The target is a DUF4911 domain-containing protein from Saganbacteria, and the sequence shown may be just one domain of it. Its binding site combines a helical face, rich in aromatic side chains, with a neighboring strand and the loop that follows.

Target sequence: MKNSIDYYIKVPAKDIHFWCPFFEAFEGMLVLRTPNPPEGEIGILHISVSPDFKEQFEGEVKKHGLEFTNI

The binder is a nanobody of 124 residues, numbered sequentially rather than by an antibody scheme.

Starting sequence: QVQLQESGGGLVQTGGSLRLSCKASGRFTGLIIEAWSRQAPGKQREFVASIAWDDGSSYYSGSVKGRFTVSRDNAKETVYLQMNDLKPEDSAVYYCAAFDREPDDSEIEIKAYWGRGTQVTVSS

Computed backbone of the complex, before any changes:
Amino acid sequence: MKNSIDYYIKVPAKDIHFWCPFFEAFEGMLVLRTPNPPEGEIGILHISVSPDFKEQFEGEVKKHGLEFTNI
Amino acid sequence: QVQLQESGGGLVQTGGSLRLSCKASGRFTGLIIEAWSRQAPGKQREFVASIAWDDGSSYYSGSVKGRFTVSRDNAKETVYLQMNDLKPEDSAVYYCAAFDREPDDSEIEIKAYWGRGTQVTVSS
Repeated sequence: MKNSIDYYIKVPAKDIHFWCPFFEAFEGMLVLRTPNPPEGEIGILHISVSPDFKEQFEGEVKKHGLEFTNI
Repeated sequence: QVQLQESGGGLVQTGGSLRLSCKASGRFTGLIIEAWSRQAPGKQREFVASIAWDDGSSYYSGSVKGRFTVSRDNAKETVYLQMNDLKPEDSAVYYCAAFDREPDDSEIEIKAYWGRGTQVTVSS
């Protein structure tokens, strides 16, 4: 995805099984990756988002009480 | 190449039950999650339920929790969605999905495979 915006979100590792399909349902608007391997009880969602989807994506993150993190 | 095929959709009355099946064919690199999503006309596709490949743990959206159960039969390479106490707002095209990952240098890209969908219609 060209000109994508990279976001990092910490979530409980057990919740990755919810968040992966949740974000991937926005087909074509973002790409999801995870660190390899996961560390303990904390997972990282690395999401590359199309600029056209930026505001909607950030709204979804806020709506669900997720917070962006620094690498 | 992975292909997914849903079945088991149909018409049912409010309060009824249906069981959806999703059969996977092809070879996954590193399957991590299988899931169900749904899309009603004019609405965005939404998450319904997922099941982890490694330990079988499951997650549900708040709207279906307590009514729907996701399960997997490894021998048949089939994932199921048991839907009980169905409501008109459950009417949608239901899609199964598989989330596969392929390691690279420091991160894993998640590849999503989606089925073609099966219609569920709940009459009042």

In the starting design, CDR1, CDR2 and framework residues cover the target's helix around His17, Phe18 and Pro21, while CDR3 pairs with the target's backbone from Leu32 to Asn36. All structures and binding effects described here come from computation, not experiment. Each mutant is built on, and compared with, the best design so far, called the reference.

## Mutant 1: CDR2

Ala52Ser leaves predicted binding about the same. The alanine rests against the target's His17, and serine adds only a hydroxyl. The mutant has no reliable pose to show what that group does, and the starting design remains the reference.

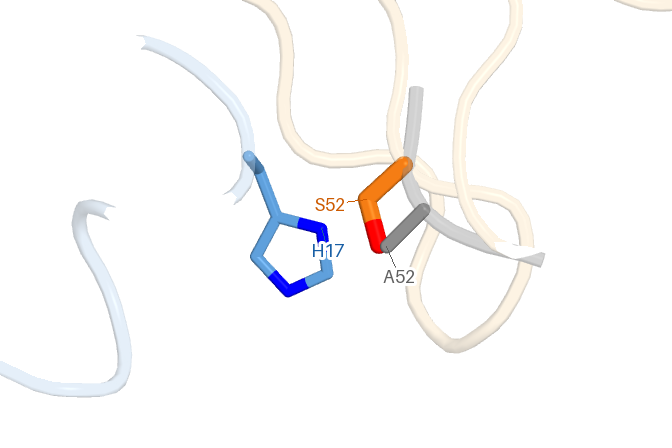
Ala52Ser beside the target's His17, with the old side chain gray, the new one orange and target residues blue. Each close-up shows one of several predicted models, with close polar atoms joined by dashes; some don't hold up in repeat predictions, and the text doesn't count them.

## Mutant 2: CDR3

Phe99Thr, Arg101Lys and Ile108Met together give a predicted loss. In the reference, Phe99 lies on the target's Pro21 and Glu24, while Arg101 and the backbone of Ile108 hydrogen-bond to its Thr34. Threonine may cover too little of the helix, but the mutant's placement is uncertain and no single mutation can be blamed.

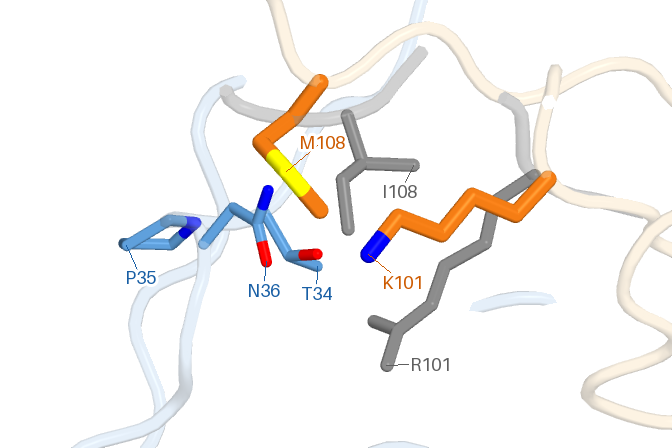
Ile108Met and Arg101Lys, overlaid on the reference pose near the target's Thr34, Pro35 and Asn36.

## Mutant 3: CDR1 and CDR3

Ile33Val, Phe99Tyr and Glu109Leu bring a large predicted gain. Val33 keeps the target's His17 and Pro21 but gives up Cys20, which Tyr99 now touches along with Pro21 and Glu24. Residue 109 shifts from the target's Val31 to its Arg33. Elsewhere, the binder's Arg45 gains a hydrogen bond to the target's Ala25 backbone, while Gln44 leaves the target's Phe26, and Ser106 and Glu107 lose hydrogen bonds to its Asn36 and His46.

Residues 33 and 99 may now share the helical surface more comfortably, though the credit cannot be divided. This mutant becomes the reference.

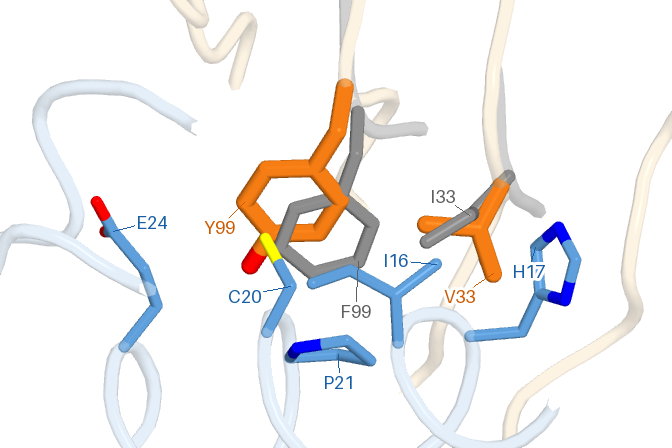
Ile33Val and Phe99Tyr with the target's Ile16, His17, Cys20, Pro21 and Glu24.

## Mutant 4: CDR1

The reversion Val33Ile is computed to be strongly unfavorable. Valine sits against the target's His17 and Pro21, and with one more carbon no dependable pose emerges. Isoleucine did fit in the starting design, so the problem probably depends on context, perhaps crowding with Tyr99 near the target's Cys20. Valine stays.

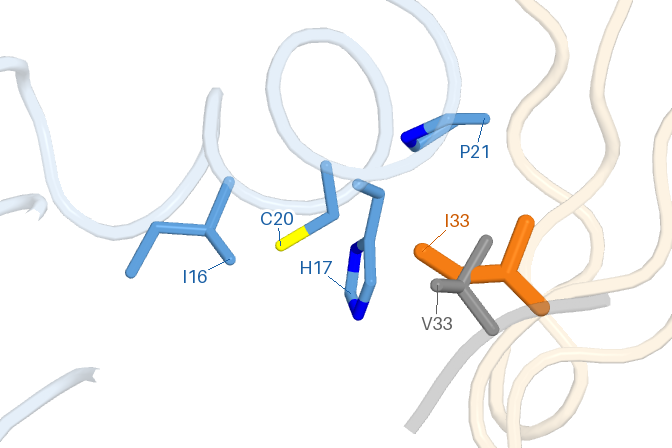
Val33Ile beside the target's Ile16, His17, Cys20 and Pro21.

## Mutant 5: all three CDRs

Combining Ala35Gly, Tyr59Met and Leu109Tyr causes a large predicted loss. Glycine removes the methyl that touches the target's Pro21. Methionine lacks both the ring with which Tyr59 meets the target's His17 and Phe18 and the hydroxyl suited to bonding with its Lys14 backbone. Tyrosine adds bulk beside its Arg33. Any of these could matter, and the complex is too uncertain to tell.

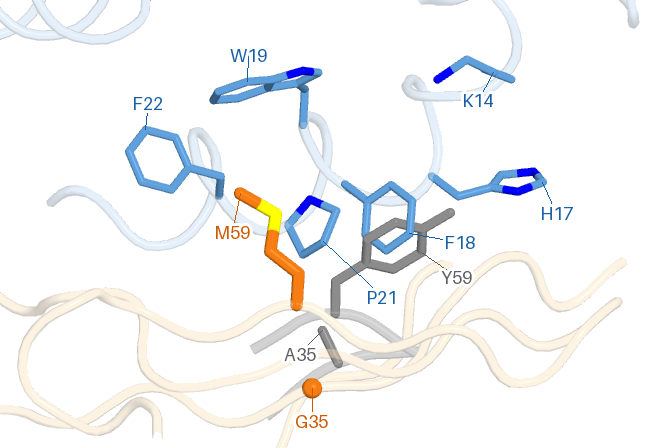
Tyr59Met and Ala35Gly with the target's Lys14, His17, Phe18 and Pro21.

## Mutant 6: CDR3

Ile110Pro is computed to be highly unfavorable. Ile110 touches the target's Thr34 and pairs, backbone to backbone, with its Leu32. Proline has no amide hydrogen and restricts the chain's shape, so it probably disrupts this pairing, although the mutant yields no trustworthy structure.

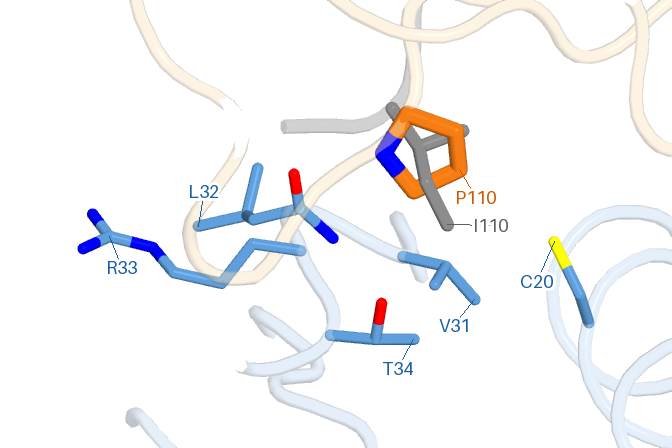
Ile110Pro, overlaid on the reference pose along the target's Val31 to Thr34.

## Mutant 7: CDR3

Tyr99Leu produces a predicted gain. Leucine touches the same target residues as tyrosine, Cys20, Pro21 and Glu24, so an aromatic ring is not required. Farther along CDR3, Asp104 forms a salt bridge with the target's Arg33, and Glu107 regains its packing and hydrogen bond with the target's His46. The binder's Arg45 stops packing against the target's Ala25. The smaller side chain may let the loop settle better, and this mutant is the new reference.

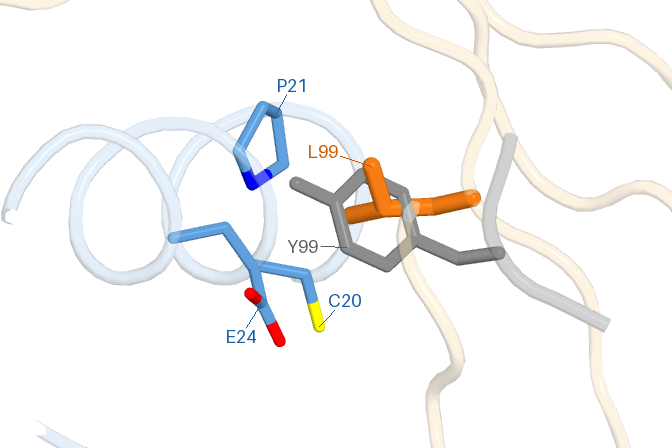
Tyr99Leu against the target's Cys20, Pro21 and Glu24.

## Mutant 8: CDR2 and CDR3

With Ser50Gly, Ile108Pro and Leu109Gln, the predicted loss is large and the binding mode unresolved. Glycine removes the side chain that bonds to the target's His17 backbone and touches its Pro21. Proline may disturb the backbone pairing of residue 108 with the target's Thr34, and glutamine replaces a nonpolar contact with its Arg33. These effects cannot be separated.

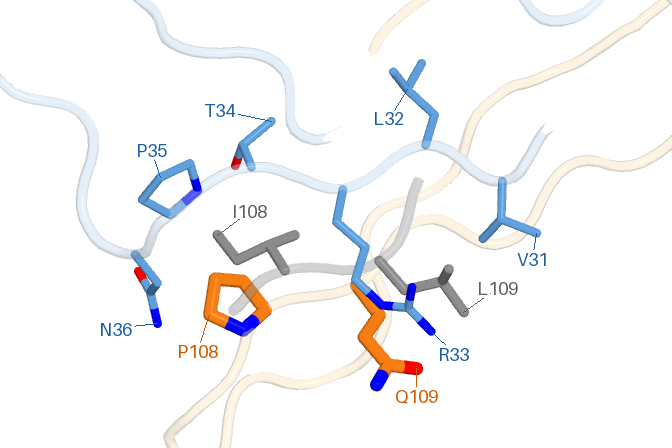
Ile108Pro and Leu109Gln, overlaid on the reference pose along the target's Val31 to Asn36.

## Mutant 9: CDR1 and CDR3

The combination of Val33His, Leu109His and Ile110Ser is computed to be very unfavorable. Aliphatic side chains that cover the target's His17, Pro21, Leu32, Arg33 and Thr34 all become more polar. Lost hydrophobic packing or crowding at binder position 33 could be responsible, but no firm pose is available to check.

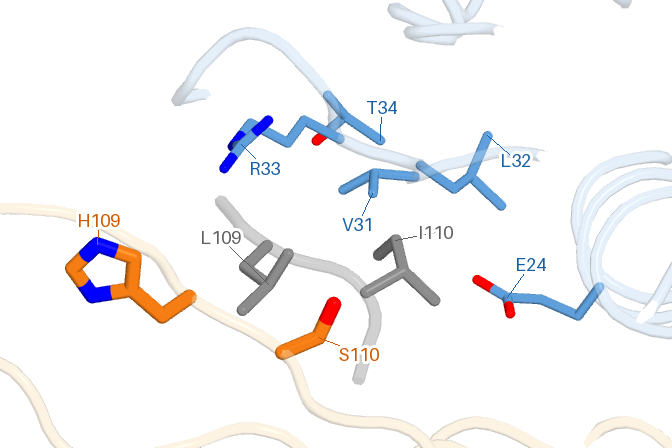
Ile110Ser and Leu109His, overlaid on the reference pose near the target's Glu24 and Val31 to Thr34.

## Mutant 10: CDR1

Ala35Leu alone leads to a large predicted loss. Alanine's methyl already reaches the target's rigid Pro21 ring, so there is probably no room for leucine. The mutant cannot be placed with confidence, and alanine is retained.

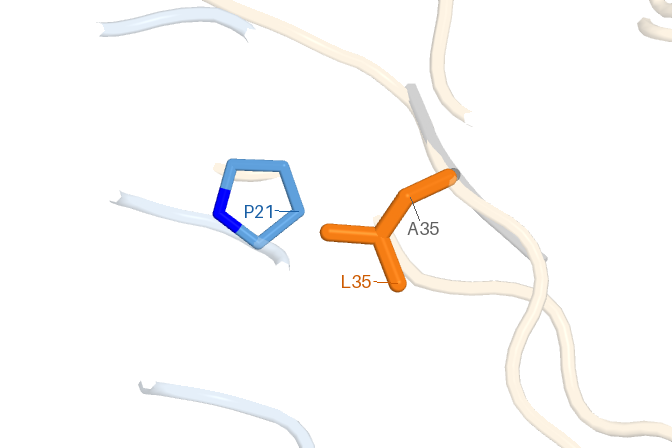
Ala35Leu, overlaid on the reference pose at the target's Pro21.

## Mutant 11: CDR2 and CDR3

Ala52Thr, Tyr59Gln and Ile108His are jointly computed to be strongly unfavorable. Threonine adds a branch beside the target's His17, glutamine removes the ring lying on its His17 and Phe18, and histidine replaces the isoleucine against its Asn36. Lost aromatic packing is one plausible cause, though the pose is uncertain and nothing is isolated.

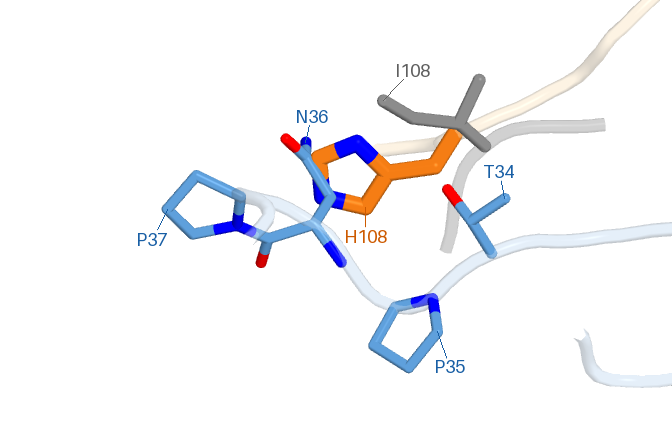
Ile108His, overlaid on the reference pose beside the target's Thr34 to Pro37.

## Mutant 12: CDR1

For Ile32Tyr, predicted binding is essentially unchanged. Isoleucine only grazes the target's His17, whereas tyrosine lies against both His17 and Cys20. However, the binder's Ala35 loses contact with the target's Pro21, and Tyr59 loses its bond to the target's Lys14 backbone. The changes appear to cancel, and the reference keeps isoleucine.

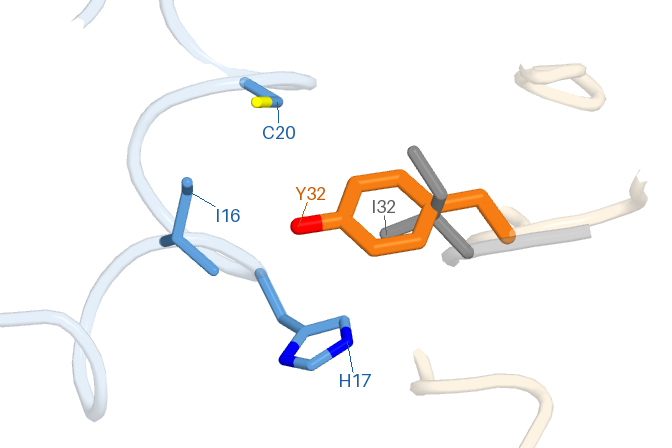
Ile32Tyr with the target's Ile16, His17 and Cys20.

## Mutant 13: all three CDRs

A large predicted loss follows Val33Ile, Ala52Tyr and Glu107Met, and no clear pose remains. Tyrosine puts a big ring where alanine meets the target's His17. Methionine lacks the carboxylate of Glu107, which lies against the target's Arg33 and Thr34 and bonds to its His46. Since Val33Ile was already costly alone in mutant 4, little can be concluded about the other mutations.

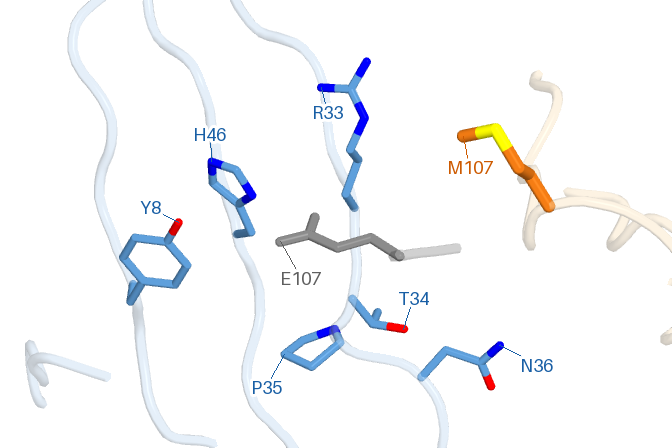
Glu107Met, overlaid on the reference pose among the target's Tyr8, Arg33, Thr34 and His46.

## Mutant 14: CDR1 and CDR3

Val33Ile, Asp104Trp and Glu107Lys are computed to be highly unfavorable together. Tryptophan cannot form the salt bridge with the target's Arg33, and lysine brings a positive charge near that arginine and His46. Poorer charge matching is a reasonable inference, but the structure is unreliable and Val33Ile again confounds the result.

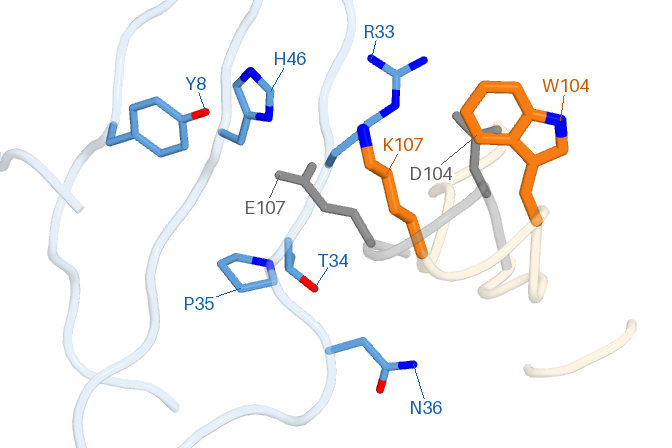
Glu107Lys and Asp104Trp, overlaid on the reference pose near the target's Tyr8, Arg33 and His46.

## Mutant 15: all three CDRs

Ile32Leu, Tyr59Arg and Leu109Arg carry a large predicted loss. The first alters only a marginal contact with the target's His17. The others introduce positive charges, one replacing the ring near the target's Lys14 and one beside its Arg33. Repulsion and lost packing may both contribute, though the model settles on no convincing pose.

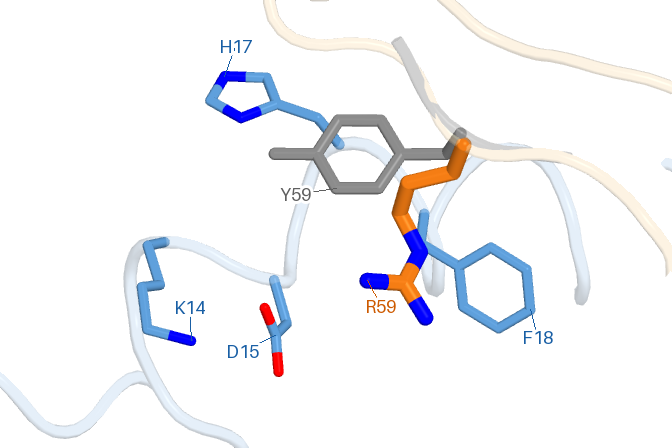
Tyr59Arg, overlaid on the reference pose with the target's Lys14, Asp15, His17 and Phe18.

## Mutant 16: CDR1 and CDR3

The set Ile32Thr, Ala35Met and Ile110Phe is computed to be very unfavorable, with the complex left uncertain. Threonine changes the slight contact with the target's His17, and phenylalanine enlarges the side chain on its Leu32 and Thr34. Methionine may crowd the target's Pro21, as leucine seemed to in mutant 10, but its share is unknown.

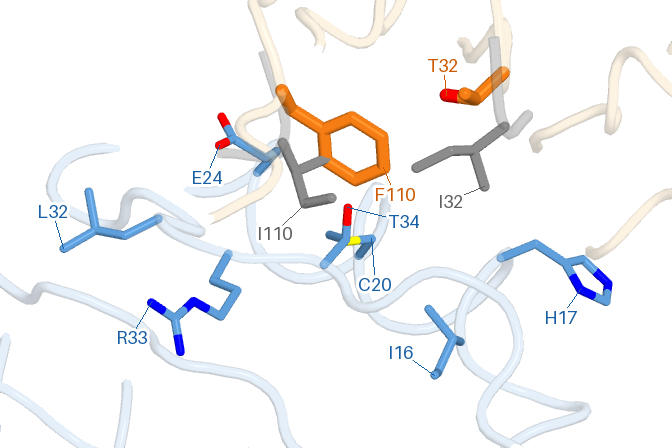
Ile110Phe and Ile32Thr with the target's His17, Cys20, Leu32 and Thr34.

## Mutant 17: CDR1 and CDR3

Gly30Asn, Ile108Tyr and Leu109Glu yield a predicted gain. Residue 30 has no steady target contact before or after. Tyr108 preserves the backbone bond to the target's Thr34 and the contact with Asn36, and also reaches Pro37. Glu109, the starting residue, returns from the target's Arg33 to its Val31. The binder's Glu107 adds contact with the target's Pro35, while Arg45 loses its bond to the target's Ala25 backbone.

Aromatic rings pack well on proline, which could explain the gain, but none of these mutations is tested alone. This mutant becomes the reference.

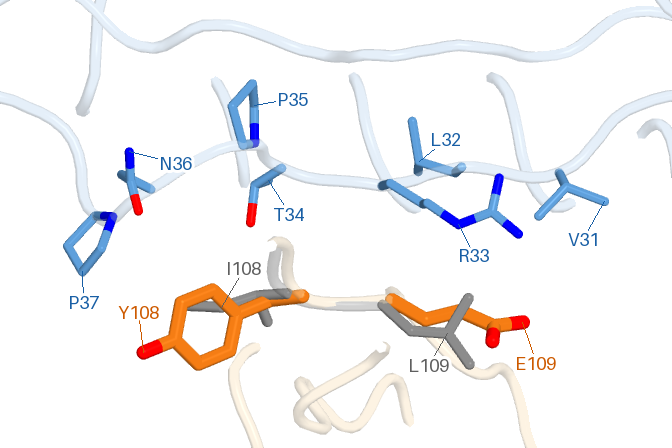
Ile108Tyr and Leu109Glu along the target's Val31 to Pro37.

## The final design

Mutant 17 is the best design overall, with a confidently modelled interface and a large predicted gain over the start. It differs from the start by Gly30Asn, Ile33Val, Phe99Leu and Ile108Tyr.

Final sequence: QVQLQESGGGLVQTGGSLRLSCKASGRFTNLIVEAWSRQAPGKQREFVASIAWDDGSSYYSGSVKGRFTVSRDNAKETVYLQMNDLKPEDSAVYYCAALDREPDDSEYEIKAYWGRGTQVTVSS

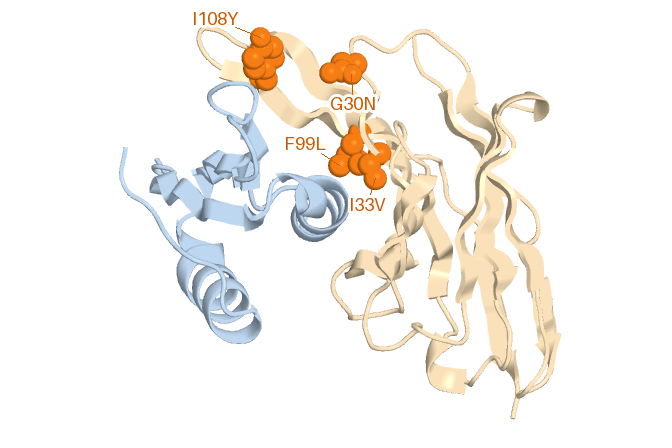
The final complex, with the target pale blue, the binder pale orange and side chains that differ from the start as orange spheres.

## What this target wants

On the helical face, the predictions favor compact nonpolar side chains around the target's Pro21: valine at binder position 33, alanine at 35 and leucine at 99. These choices have the clearest support, from single mutations. The binder's Phe47, Ser50, Ala52 and Tyr59 complete the cover of the helix with aromatic packing and hydrogen bonds to its backbone, although their individual worth is not established.

Along the strand and loop, the predictions favor a CDR3 whose positions 108 and 110 pair with the backbone of the target's Thr34 and Leu32. The best design has hydrophobic Ile110 on the strand, aromatic Tyr108 against the target's Pro37, and acidic Asp104 and Glu107 facing its Arg33 and His46. Position 109 accommodates glutamate or leucine.

The predictions argue most directly against extra bulk at binder positions 33 and 35 and against proline at 110. Combined mutations also suggest avoiding proline at 108, the loss of Tyr59, and positive charges near the target's Arg33.